Substitutions in a minibinder against a GNAT family N-acetyltransferase

Target, a GNAT family N-acetyltransferase from the Terrabacteria group: MQYPMFLSKRLTIRPFELDDAPRVQELAGDKEVAKTTTIIPHPYPDDWAEEWITSTHTAMDKGDSFHFAMVNEQNMLIGCIYLFINKKHNKGELGYWLGKSYWGKGYCTEAGQVIITYAFEELQLNRIYADAFTKNPASSKVMQKLGLKYEGTFKQSCLYWGVYEDTVVYGLTRSDYNKSK

Starting design, a minibinder of 94 residues: GKEKEAREALAYFAVEFEKLNIALKKGLESIDELEKKLKKIISIYYREKLKIFGPAATLFNKDEDGKSPLEIEYISTFDAFFNKFYALVNKAEQ

The site includes a target loop running from P41 to D47, the helix bearing W48 and W52, a strand surface around H67 and F84, and a turn around W161. In the starting design, the binder's second helix lies along the loop and W48, its residues 59 to 63 reach toward the strands, and its fourth helix meets the turn. All structures here are computed, and every gain, loss or lack of change in binding is a prediction rather than a measurement. Each trial alters the working design, the best binder so far, and is compared with it.

Trial 1 combines F60L and N83M. Binder loop residue F60 lies against target W52, S55, T56, H67 and F84, while N83, in the fourth helix, touches target L159 and hydrogen-bonds to the backbone of W161 and G162. The result is a large predicted loss. The leucine reaches only target W52, and the methionine rests on L159, Y160 and W161 without the hydrogen bonds. Losing those bonds is a plausible cause, but this trial cannot separate the two substitutions.

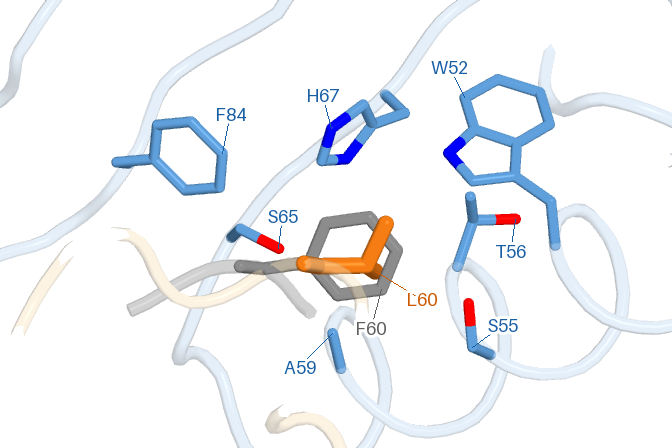
F60L, with the old side chain in gray, the new one in orange, and target residues including W52, H67 and F84 in blue. Here and below, any dashes link polar atoms that lie close in one sampled model; the discussion ignores those that don't recur across predictions.

Trial 2 makes Y46L in the second helix, where the tyrosine sits against target P41 and W48. Predicted affinity decreases sharply. The variant cannot be placed reliably on the target, so its contacts are unknown. A leucine probably cannot replace the broad aromatic face that suits proline and tryptophan rings.

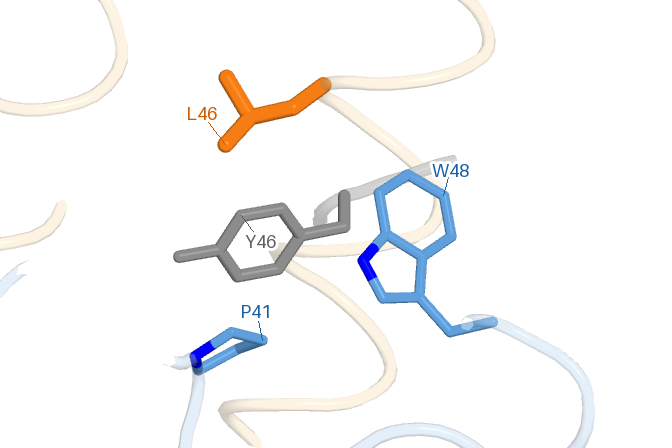
Y46L, laid onto the earlier design's pose, with target P41 and W48.

In trial 3, I42V shortens a second-helix side chain that rests on target P45. The predicted effect is positive, and V42 enters the working design. The valine meets target H42, and farther off, binder P55 and L59 gain contacts with target T58 and H67, respectively. The smaller side chain may let the binder settle more closely into the site.

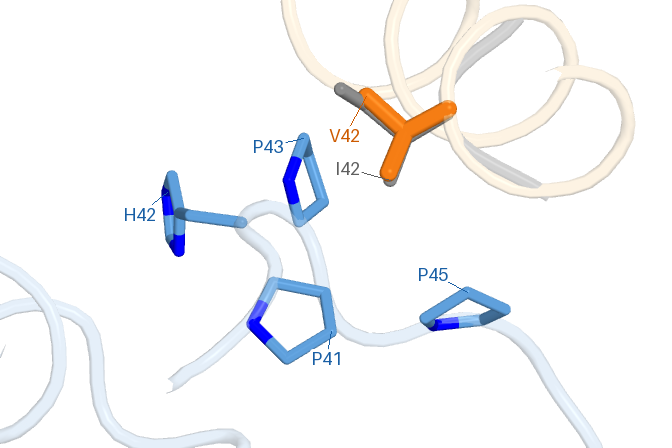
I42V beside target P41, H42, P43 and P45.

Trial 4 tests Y86R, replacing a fourth-helix ring that lies on target W161. The substitution is expected to hurt. The arginine still touches W161 but brings a positive charge near target K31, so repulsion is a likely reason. Binder V42 also loses target H42, and binder R47 loses its hydrogen bond to target D46.

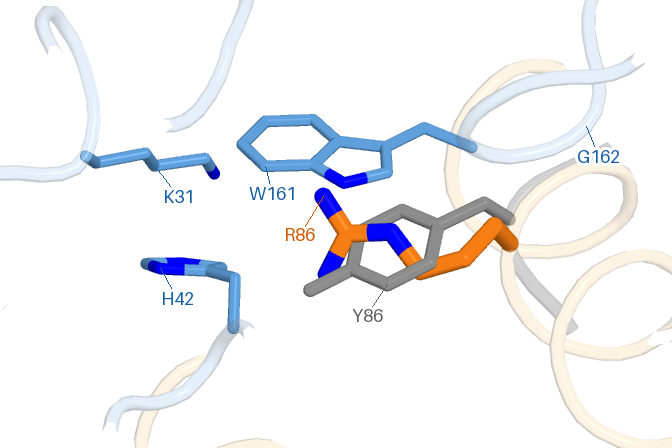
Y86R with target K31, H42, W161 and G162.

Trial 5 is R47K, in the second helix. The arginine hydrogen-bonds to the backbone of target D46 and leans on W48. Predicted affinity stays about the same, and R47 is retained. The lysine only grazes W48, which suggests that the arginine's contacts add little.

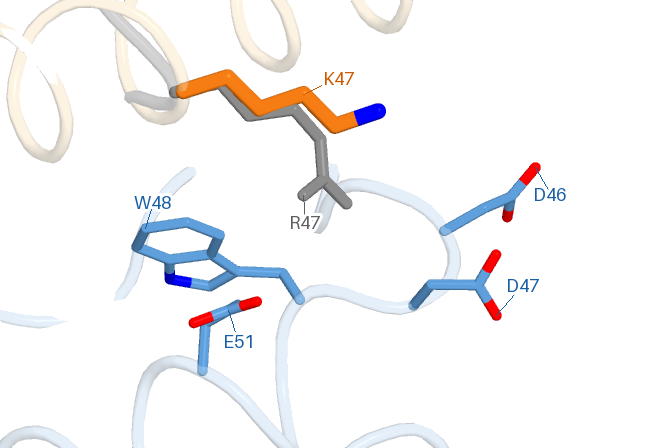
R47K near target D46, D47, W48 and E51.

Trial 6 pairs K39I with D63P. Binder K39, in the second helix, touches target P43 and P45 and forms a salt bridge with D46, while binder loop residue D63 hydrogen-bonds to target N86. This variant is expected to be a weaker binder. The isoleucine keeps only P43, the proline makes no lasting contact, and binder L59 and F60 lose target H67 and I39, respectively. The missing salt bridge, a loop constrained by proline, or both could be responsible.

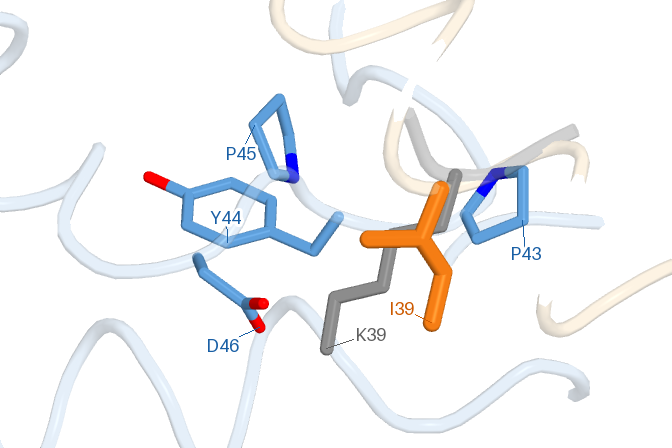
K39I alongside target P43, Y44, P45 and D46.

Trial 7 introduces F82E in the fourth helix, where the phenylalanine contacts target W161. The predicted effect is roughly neutral, so F82 stays. The glutamate merely brushes target H42, implying that the phenylalanine's packing is dispensable.

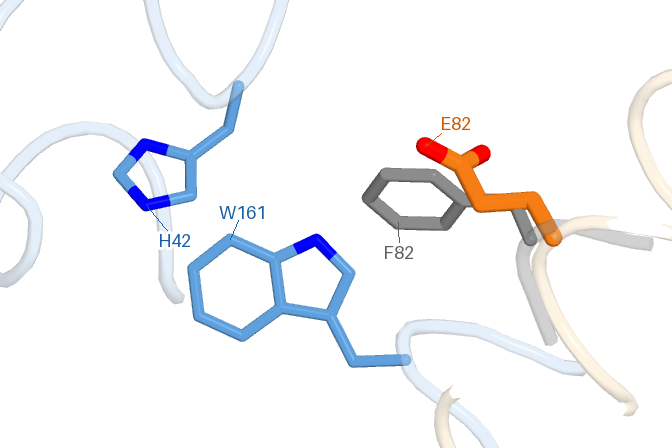
F82E with target H42 and W161.

Trial 8 makes N83L, replacing the asparagine that touches target L159 and bonds to the backbone of W161 and G162. The predicted effect is strongly negative. The leucine keeps only the L159 contact, and several contacts along the second helix rearrange. Leucine is similar in size but its side chain cannot hydrogen-bond, so the amide appears to be what matters. The same loss could account for trial 1.

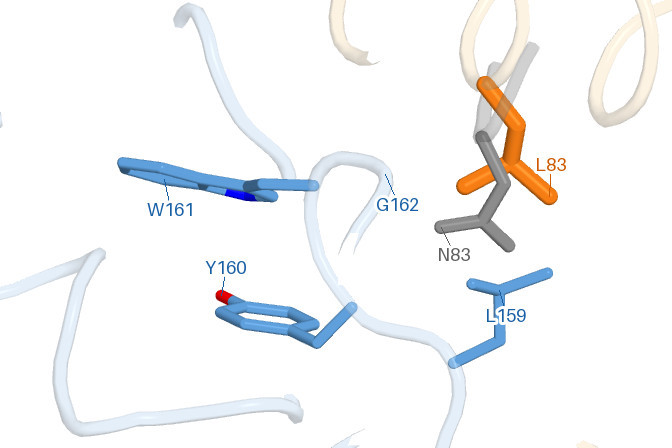
N83L against target L159, Y160, W161 and G162.

Trial 9 brings together R47K and L50K in the second helix. The arginine contacts target D46 and W48, and the leucine lies against target W48 and E51. Predicted affinity decreases. The binder shifts, K47 has no stable partner, K50 touches only target E51, and binder P55 leaves target S55 and T58. Since R47K alone makes little difference, L50K is the likelier cause, perhaps because it removes nonpolar cover from W48.

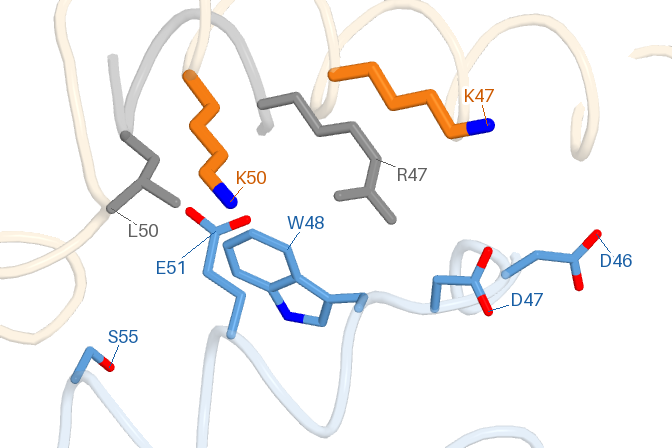
L50K and R47K with target D46, D47, W48, E51 and S55.

Trial 10 combines S43G, at a second-helix serine touching target P45, with F82Y, at the ring on target W161. The pair is expected to help, and both substitutions join the working design. The glycine hardly reaches P45. The tyrosine lies against target H42 and W161, hydrogen-bonding to the H42 backbone and to W161, while binder K39 gains target Y44 and binder V42 loses target H42. A tyrosine linking two parts of the site is a plausible explanation, although neither substitution is tested alone.

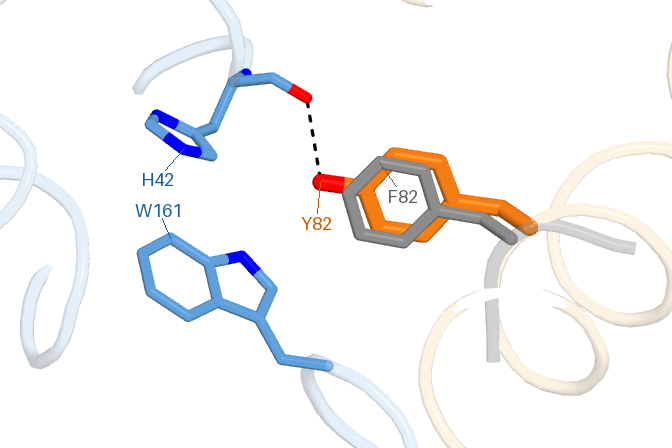
F82Y with target H42 and W161.

Trial 11 applies N83L to this updated design, in which the asparagine still meets target L159 and the backbone of W161 and G162. Again there is a large predicted loss. Only the L159 contact survives, and this time no contacts change elsewhere, which strengthens the case for the hydrogen bonds.

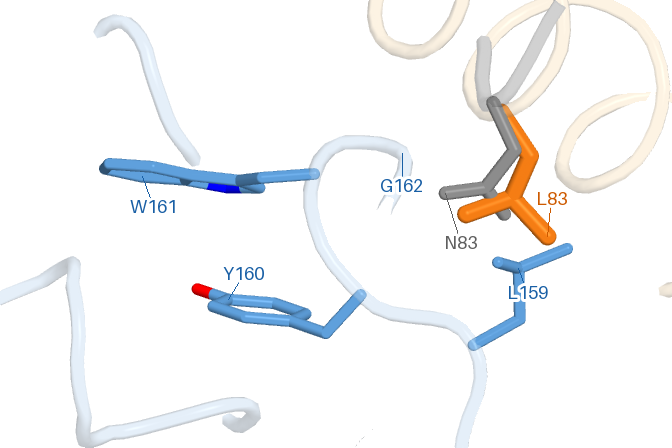
N83L beside target L159, Y160, W161 and G162.

In trial 12, F60G removes a loop side chain that now rests on target I39 and F84. Predicted affinity increases, and G60 is carried forward. The glycine makes scant contact with either residue, but neighboring binder N61 comes to lie on target F84. The contacts alone do not explain the gain, though a less bulky, more flexible loop may fit the strand surface better.

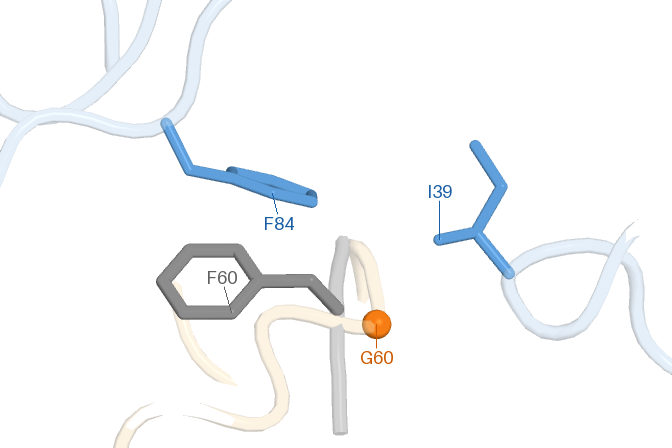
F60G near target I39 and F84.

Trial 13 tests N61S, at the loop asparagine lying on target F84. There is no clear predicted gain or loss, and N61 remains. The serine also touches F84, so either small polar side chain seems adequate.

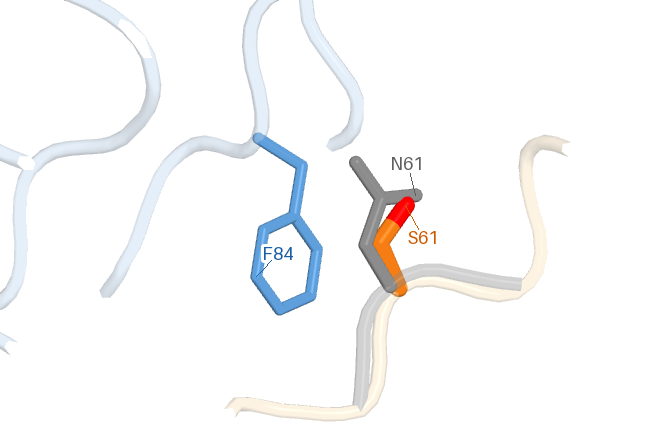
N61S next to target F84.

Trial 14 is K39R. The lysine runs along target P43, Y44 and D46, forming a salt bridge with the last. The variant is expected to bind about as well, and K39 is kept. The arginine touches target P43, Y44 and P45 and preserves the salt bridge, consistent with two long, positive side chains doing the same job.

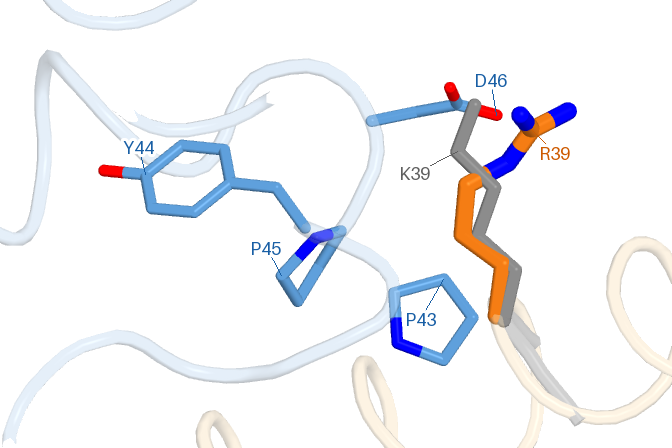
K39R alongside target P43, Y44, P45 and D46.

Trial 15 makes D63N, neutralizing the loop residue that hydrogen-bonds to target N86. Predicted affinity is essentially unchanged, and D63 stays. The asparagine only skims N86, and binder D65 also loses its hydrogen bond to that residue. These bonds seem to add little, possibly because water can replace them.

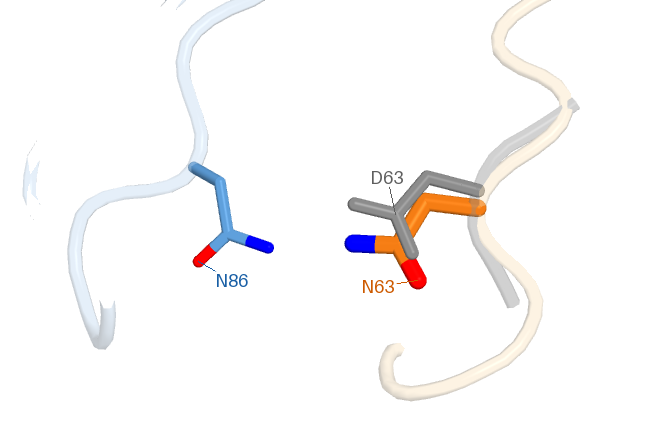
D63N next to target N86.

Trial 16 uses R47A to trim the side chain that bonds to the backbone of target D46 and touches W48. The predicted effect is about neutral, leaving the working design as it is. The alanine scarcely reaches W48, which agrees with trial 5 that the arginine is dispensable.

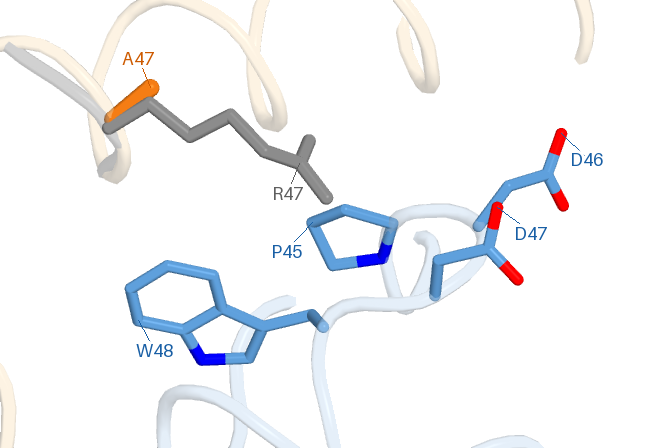
R47A near target P45, D46, D47 and W48.

The best design overall carries I42V, S43G, F60G and F82Y. Its interface is modelled with confidence, and it is expected to be a much stronger binder than the starting design.

Final sequence: GKEKEAREALAYFAVEFEKLNIALKKGLESIDELEKKLKKIVGIYYREKLKIFGPAATLGNKDEDGKSPLEIEYISTFDAFYNKFYALVNKAEQ

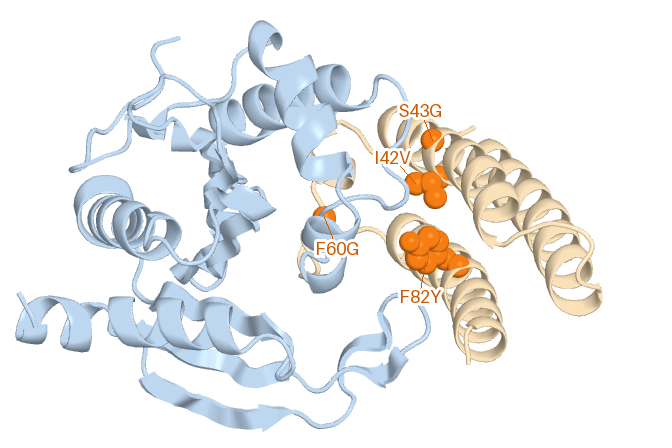
The whole final complex, with the target in pale blue, the binder in pale orange, and side chains that differ from the start as orange spheres.

Against this target, the predictions favor two anchors above all: an aromatic ring at binder position 46, against target P41 and W48, and an asparagine at binder position 83, bonding to the backbone of target W161 and G162. Leucine at either brings a large predicted loss. Around target W161 they also favor tyrosine at binder position 86 and probably at 82, whose benefit is seen only together with S43G. Along the binder's second helix they favor valine over isoleucine at 42 and, on less direct evidence, a nonpolar residue at 50 and a long positive one at 39, facing target D46.

In the binder's loop, glycine is preferred to phenylalanine at 60, and in the final model binder L59 covers the target patch of W52, S55, T56, H67 and F84 that F60 occupies at the start. Binder positions 47 and 61 tolerate the single substitutions tried, and 63 accepts asparagine. The predictions argue against a positive charge at binder position 86, near target K31, against the pairing of K39I with D63P, and probably against lysine at 50.